Edits to a helical minibinder against a PUA domain

A histidine on a surface loop was the most distinctive residue of the binding site, with a hydrogen-bonding partner, a valine and a tryptophan from the starting binder gathered around it. It belonged to the target, a PUA domain-containing protein from the DPANN group of archaea, whose sequence here may represent only one domain. The binder was a 64-residue miniprotein. All structures were computed, and every verdict on binding came from a prediction for the interface rather than a measurement.

Target sequence: MKKHLSNSEVKEINLQLHNLYKSENFIDKKDVVILEDEIVKINNKAAFFYYTANNNNNGVEGNTAKIIVPILKMVLENNLDNYFYKNLKKVTVDMGAVKFVVSGADVMRPGIVNFDDRILKEEIVLIVDINHKKPLAVGKMMFSGDEAKALSSGKVVKNVHYVGDGVWKK

Starting binder: MSPEDRFDRALLRAARREYARYFEEFIELDEAGEVTDEIWNEMMEYAHLYNQFVEAVRRRLRRR

Predicted starting complex, target first:
């Protein structure tokens, strides 16, 4: 379903973006904003999508939250002046991990070579490679950065959206 | 397991081996300082095509 968003709905999105990413009125009053199939399009360009976190209560709804997440195509725009490329905290993976990340795998602790400072549990982060710093995926932290640094194995970042996935093609 | 399922599982194994091998060559180029933005983008497109192929085969296995 396609819906042109009202000024009040855009203000709500700007509040969500502020709360999660500390942006200040990222969407301008003059922007044309459309919501279509969980995709937020700004001036006909896909910019964000709503991600539904899985619920561990055996499918009992009521605790499911939708999180607004930046789309990698928007993050990769040519000027790299994009707020989200500059301001999302990064989790850096070794080159051996790239093939798994761009196939949608969750990120395992041994493949991570660096966490930016002060990453919180459940924070949306950018997953980048060590050599080129190119965005590979957007992830959601399963532990804080400090907790994840202390682990020697296991999954530590949920792969939410990666280059070439279904959201990428919207 | 049916012959069709065995064949599809063999396709997935073969595809995974080639994907891993191609990434090994990409990493060797990167260690030599030879990965340009063009090569990077071609590698990401290859990964995308691989993912589409694997998903198509997995969907076929689930339908059976």

The histidine was the target's His132, in a loop with Asn131 and Lys134. The site continued along a helical stretch from Met95 to Ser103 and over a second loop, containing Tyr162, Val163 and Gly164, to Trp168 and Lys169. The binder met this surface with its first and second helices and the loop joining them. Each mutant was made from, and compared with, the best design available at that point, called the parent sequence.

1. D30E lengthened an acidic side chain in the binder's first helix, where Asp30 had formed hydrogen bonds with the target's Asn131 and His132. The mutant ranked far worse and could not be placed reliably on the target. Because the charge was unchanged, the likely cause was geometric: an extra methylene group may have carried the carboxylate past its partners in the loop.

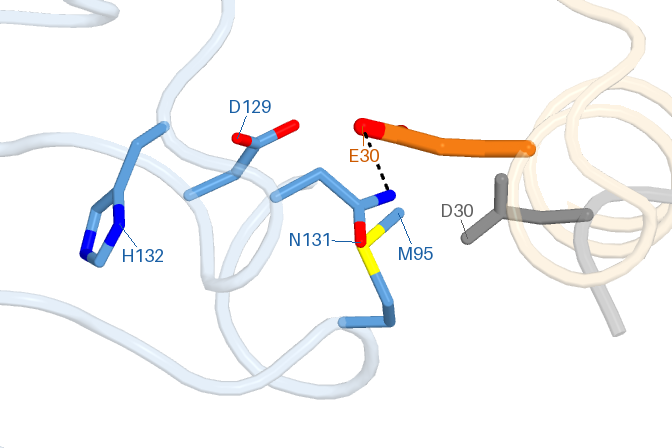
The D30E edit beside the target's Met95, Asp129, Asn131 and His132, with the old side chain in gray, the new one in orange and target residues in blue. Here and below, any dashes link polar atoms that lie close in one sampled model; the text counts only contacts that most of the models share.

2. I27E put a charge in place of the binder's Ile27, which had rested against the target's Met95 from the first helix. The modelled interaction became stronger, and this mutant became the parent sequence. Glu27 formed a salt bridge with the target's Lys99, plausibly a better use of a position within reach of a positive charge. Other contacts shifted too. The binder's Asp30, Met43 and His48 now met the target's Met95, Val98 and Val163, respectively, while Tyr19 lost its hydrogen bond to Ser103, Phe23 left Val98 and Trp40 left Met95.

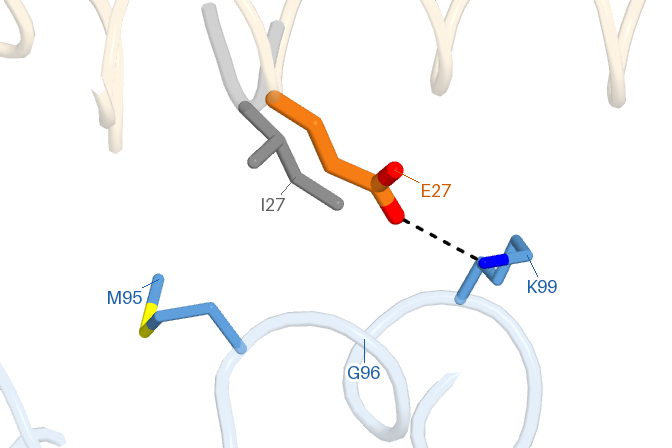
The I27E edit with the target's Met95, Gly96 and Lys99.

3. F23Y added a hydroxyl group to the binder's Phe23, whose ring lay against the target's Lys99 in the first-helix interface. The predicted effect was strongly negative, and no trustworthy bound arrangement emerged. Lysine offers a hydrocarbon stem as well as a charged tip, and a nonpolar neighbour can cover that stem. The hydroxyl may have lacked either room or a hydrogen-bonding partner here.

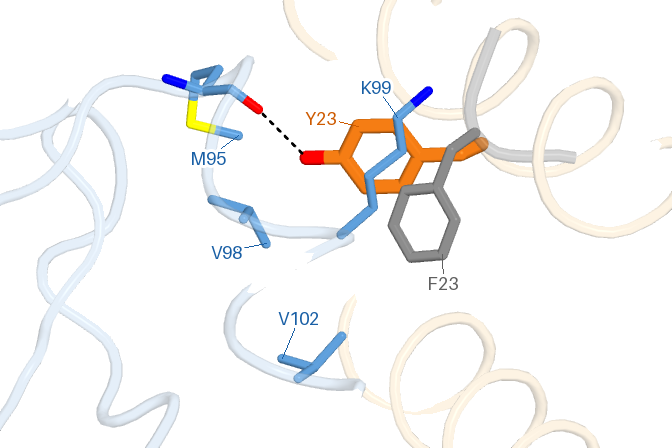
The F23Y edit with the target's Met95, Val98, Lys99 and Val102.

4. N51L exchanged an amide in the second helix for a nonpolar group of similar size. The binder's Asn51 had hydrogen-bonded to the backbone of the target's Val102 and Val163 while nestling among Ser103, Tyr162 and Gly164. The mutant was expected to be a much weaker binder, and its position on the target was uncertain. Leucine cannot form side-chain hydrogen bonds, so it would probably have covered those backbone groups without satisfying them.

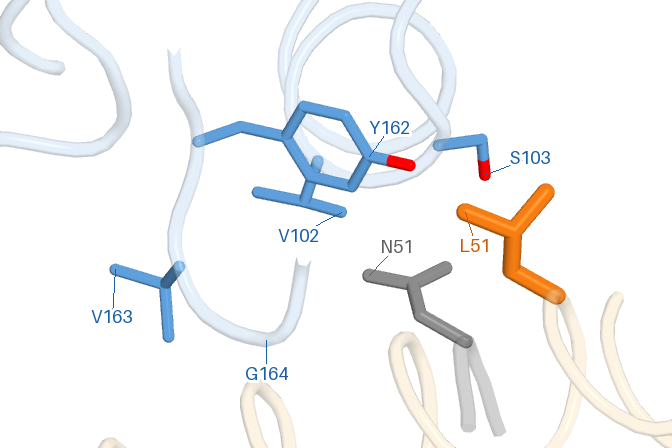
The N51L edit with the target's Val102, Ser103, Tyr162, Val163 and Gly164.

5. Y19R replaced the binder's Tyr19, a first-helix residue that lay along the target's Lys99 and hydrogen-bonded to its backbone. The ranking was essentially unchanged, and the parent sequence was kept. Arg19 preserved both interactions and added a hydrogen bond to the target's Ser103, while the binder's His48 gained contact with Gly164. An aromatic ring therefore seemed dispensable, provided that the side chain was long and could donate a hydrogen bond.

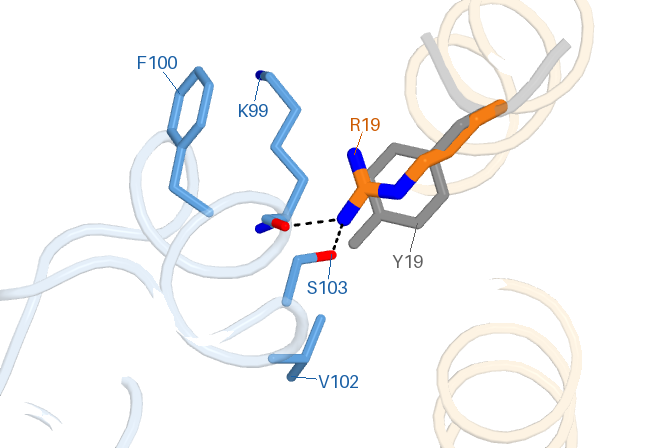
The Y19R edit with the target's Lys99, Phe100, Val102 and Ser103.

6. Y19I, F23N and E27K together altered the face of the first helix that met the target's Lys99. In the parent sequence, Tyr19 bonded to that lysine's backbone, Phe23 leaned on it and Glu27 paired with its charge. This mutant ranked far worse, with no dependable placement on the target. Loss of a hydrogen-bond donor, loss of nonpolar cover and reversal of a charge were all plausible causes, but their contributions could not be separated.

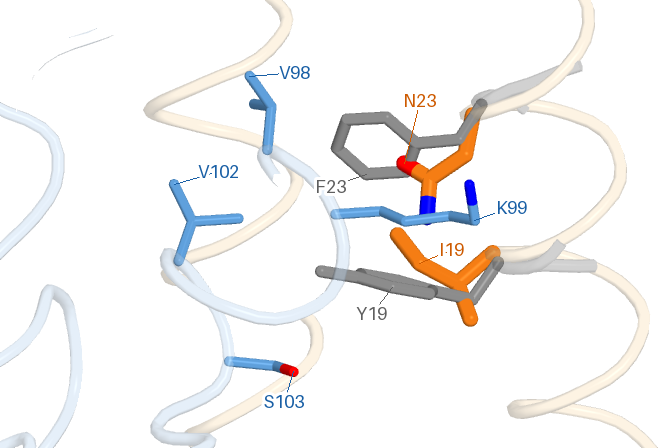
The F23N and Y19I edits, with the mutant laid onto the parent's pose, beside the target's Val98, Lys99, Val102 and Ser103.

7. Y19D, E27Y and N51T spanned both helices. They replaced the binder's Tyr19 and Glu27, which engaged the target's Lys99, and Asn51, which bonded to the backbone of Val102 and Val163. The modelled interaction became much weaker. Asp19 only grazed Lys99, Tyr27 traded the salt bridge for contact with Met95 and hydrogen bonds to the backbone of Met95 and Gly96, and Thr51 reached only Tyr162. The binder's His48 gained contact with the target's Gly164 but lost a hydrogen bond to Trp168. The new bonds apparently did not offset the losses, although this mutant could not show which edit mattered most.

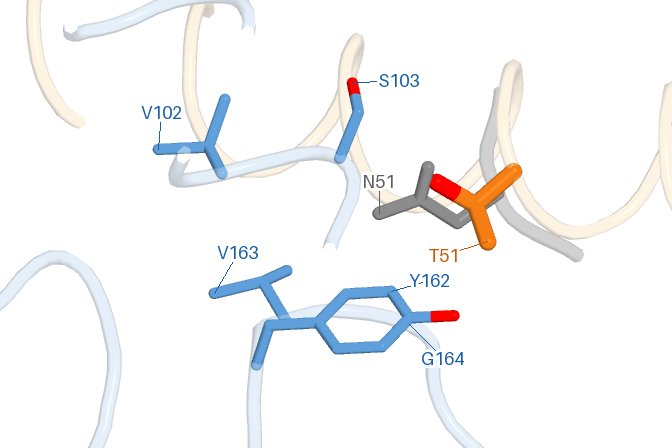
The N51T edit with the target's Val102, Ser103, Tyr162, Val163 and Gly164.

8. N51H placed a polar ring where the binder's Asn51 had linked the backbone of the target's Val102 and Val163. A large negative effect was predicted. His51 still touched the target's Tyr162 and Gly164 but made neither backbone hydrogen bond, and new contacts of the binder's Tyr19 with Ser103 and His48 with Gly164 did not compensate. Taken with the leucine and threonine mutants, this suggested that the position needed the particular reach and geometry of the asparagine amide, and that polarity alone was insufficient.

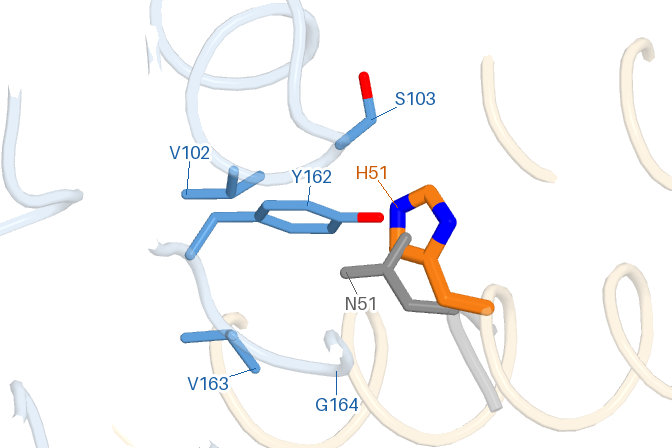
The N51H edit with the target's Val102, Ser103, Tyr162, Val163 and Gly164.

9. Y19E introduced an acid in place of the binder's Tyr19, removing the ring that lay along the target's Lys99 and the hydroxyl that bonded to its backbone. The mutant was expected to be a weaker binder. Glu19 merely brushed Lys99 and Ser103, and the salt bridge from the binder's Glu27 to Lys99 disappeared as well. Although an acid might seem suited to a nearby lysine, the partner here was probably a backbone carbonyl, to which a carboxylate cannot donate a hydrogen bond.

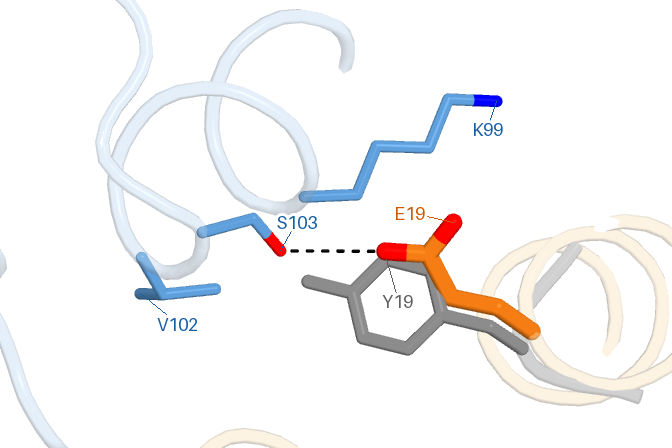
The Y19E edit with the target's Lys99, Val102 and Ser103.

10. Y19D, this time alone, put a shorter acid in place of the same binder tyrosine beside the target's Lys99. It ranked far worse than the parent sequence. Asp19 made no persistent contact with the target, and the binder also lost the Glu27 salt bridge and the contacts of His48 with Val163 and Asn51 with Ser103. The progression from tyrosine and arginine through glutamate to aspartate was consistent with a need for both length and a donor. This edit could by itself have accounted for the result of mutant 7.

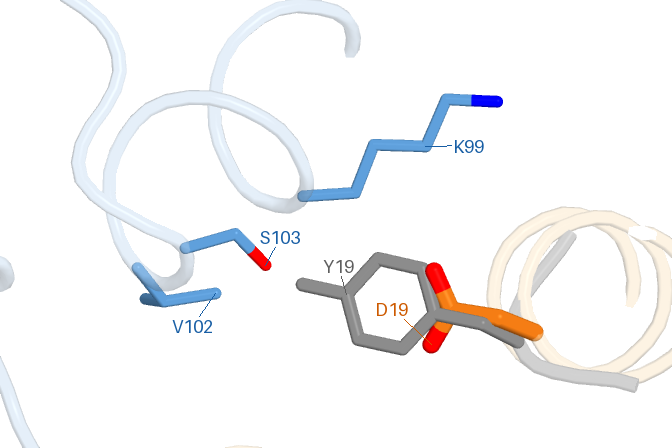
The Y19D edit with the target's Lys99, Val102 and Ser103.

11. A47S added a hydroxyl to the binder's Ala47, whose methyl group sat against the target's Val102 from the second helix. The modelled interaction weakened sharply, and the complex could not be predicted with confidence. A close nonpolar contact probably left the hydroxyl with no substitute for the water it would shed on binding. Serine is also less favourable than alanine in a helix.

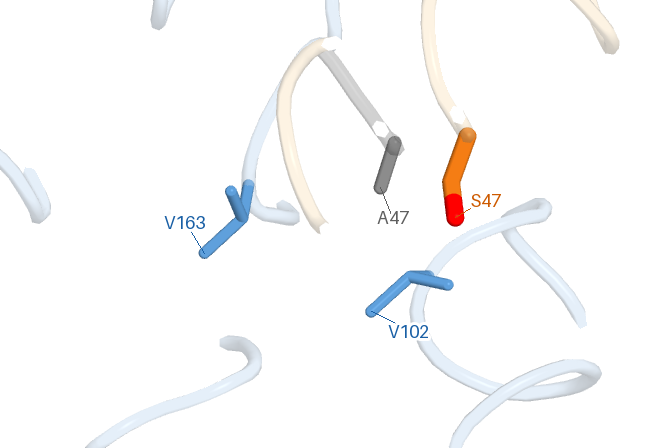
The A47S edit with the target's Val102 and Val163.

12. M43Q substituted an amide of similar length for the binder's Met43, which lay against the target's Val98 and Val102 one helical turn before Ala47. The predicted effect was large and negative. Gln43 held no lasting contact with the target. Further along the helix, His48 moved from the target's Val163 to Gly164, and Asn51 lost touch with Tyr162. As with A47S, the valine patch appeared to favour a nonpolar partner.

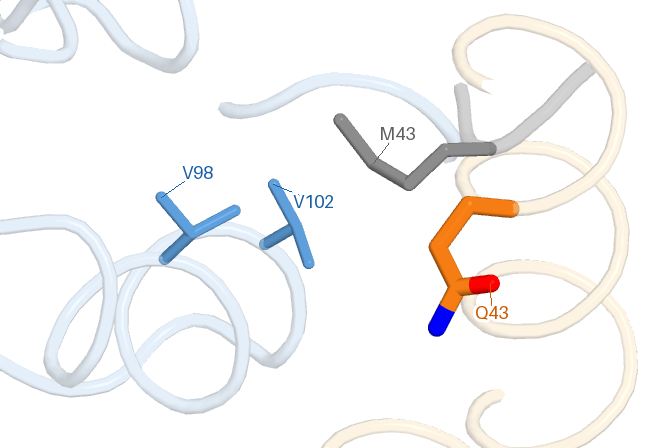
The M43Q edit with the target's Val98 and Val102.

13. E55N shortened and neutralised the binder's Glu55, which lay one turn beyond Asn51 and had no consistent contact with the target. The mutant ranked better and was carried forward as the parent sequence. Asn55 formed a hydrogen bond with the target's Tyr162. The shorter amide probably suited the distance to that residue, extending the interface without displacing existing contacts.

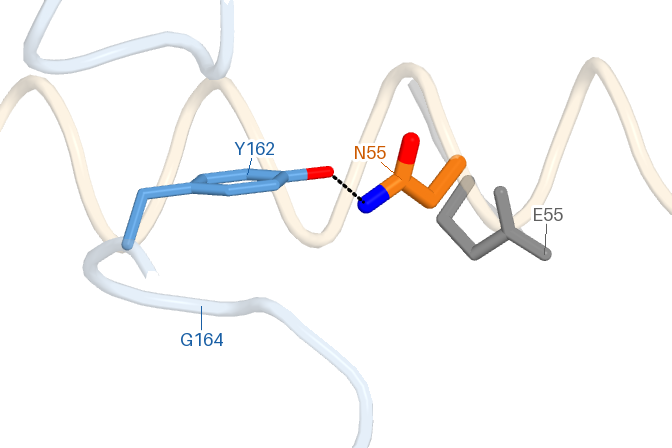
The E55N edit with the target's Tyr162 and Gly164.

14. A20L, H48E and Q52E were made together. In the first helix, the binder's Ala20 had no regular target contact. In the second, His48 touched the target's Val163 and Trp168 and hydrogen-bonded to the latter, while Gln52 only skimmed Gly164 and Lys169. This mutant was expected to be a stronger binder, and all three edits entered the parent sequence. Leu20 reached the target's Lys99, Glu48 kept the histidine's contacts, and Glu52 settled against Gly164 and Lys169. The binder's Tyr19 also gained contact with Ser103. Added cover for Lys99 and negative charge near Lys169 may both have helped, but no new salt bridge appeared and no edit could be credited individually.

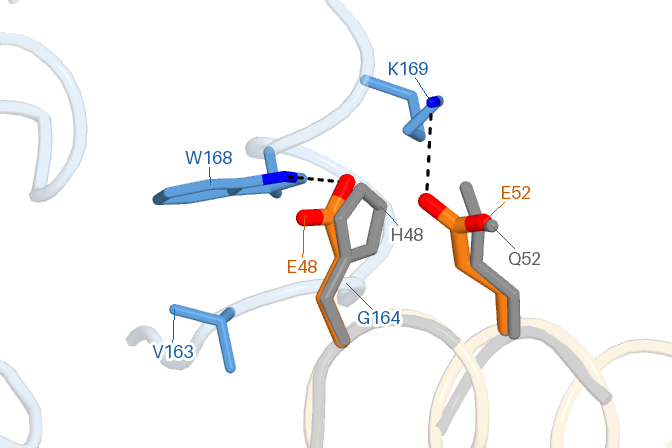
The H48E and Q52E edits with the target's Val163, Gly164, Trp168 and Lys169.

15. V35L enlarged the binder's Val35, which touched the target's His132 from the loop between the helices. The modelled interaction became weaker, so valine was retained. Leu35 still met His132, and the binder's Met44 gained contact with the target's Val163. The contacts thus did not explain the decline, though the compact valine may have suited the shape of the loop better.

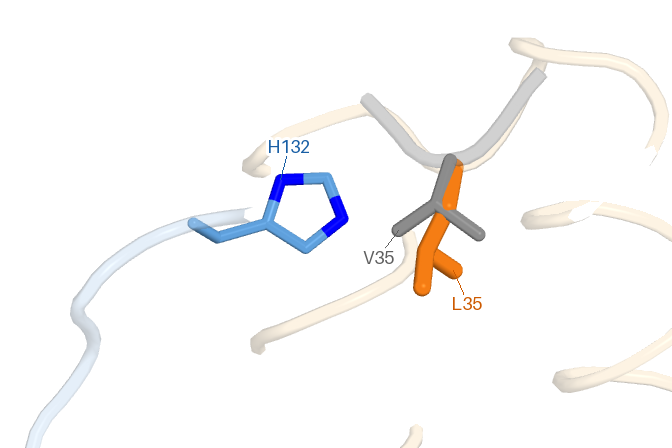
The V35L edit with the target's His132.

16. F23M put a flexible nonpolar chain in place of the binder's Phe23, the ring adjoining the target's Lys99. The predicted effect was about neutral, and the parent sequence stood. Met23 kept the contact with Lys99. Elsewhere, the binder's Met44 gained contact with the target's Val163, while Asp30 parted from Met95 and Met43 from Val98. Set beside F23Y, this suggested that nonpolar character mattered more than aromaticity at position 23.

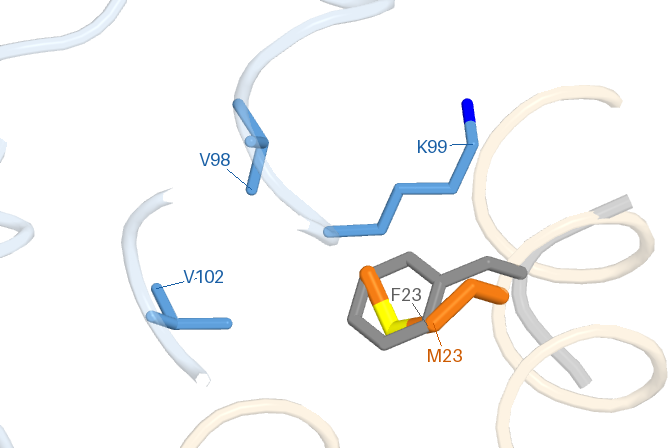
The F23M edit with the target's Val98, Lys99 and Val102.

The best design overall was mutant 14, which carried A20L, I27E, H48E, Q52E and E55N. It ranked far better than the starting binder, and its interface was predicted with confidence.

Final binder: MSPEDRFDRALLRAARREYLRYFEEFEELDEAGEVTDEIWNEMMEYAELYNEFVNAVRRRLRRR

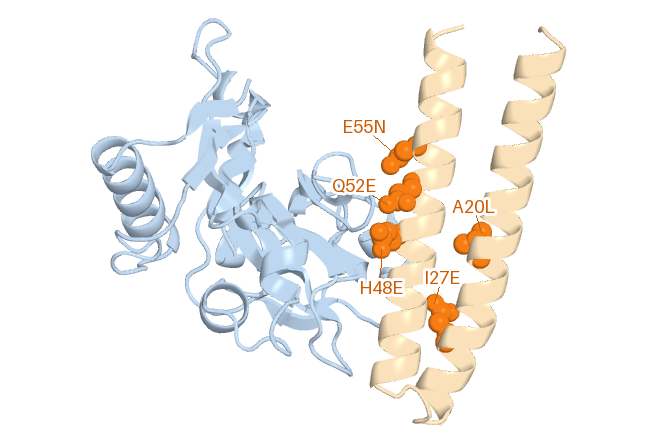
The whole final complex, with the target in pale blue, the binder in pale orange and the side chains that differ from the start as orange spheres.

Around the target's Lys99, the predictions favoured a long hydrogen-bond donor at binder position 19 (tyrosine or arginine), a nonpolar residue at 23 (phenylalanine or methionine) and glutamate at 27. At the His132 loop, they favoured aspartate at 30 and valine at 35. The binder's Trp40, lying against Asp129, His132, Lys134 and Leu136, and its Asp37, paired with Lys134, also served this region but were never varied. The target's Val98 and Val102 were best met by nonpolar side chains, namely Met43 and Ala47, alongside the untested Met44.

Towards the target's Tyr162 loop, the predictions favoured asparagine at binder position 51 for its backbone hydrogen bonds and at 55 for its bond to the tyrosine. Leu20, Glu48 and Glu52 were supported only as a set. The changes to avoid, on these predictions, were acids at 19, a hydroxyl on the ring at 23, longer side chains at 30 and 35, polar groups at 43 and 47, and replacement of the amide at 51.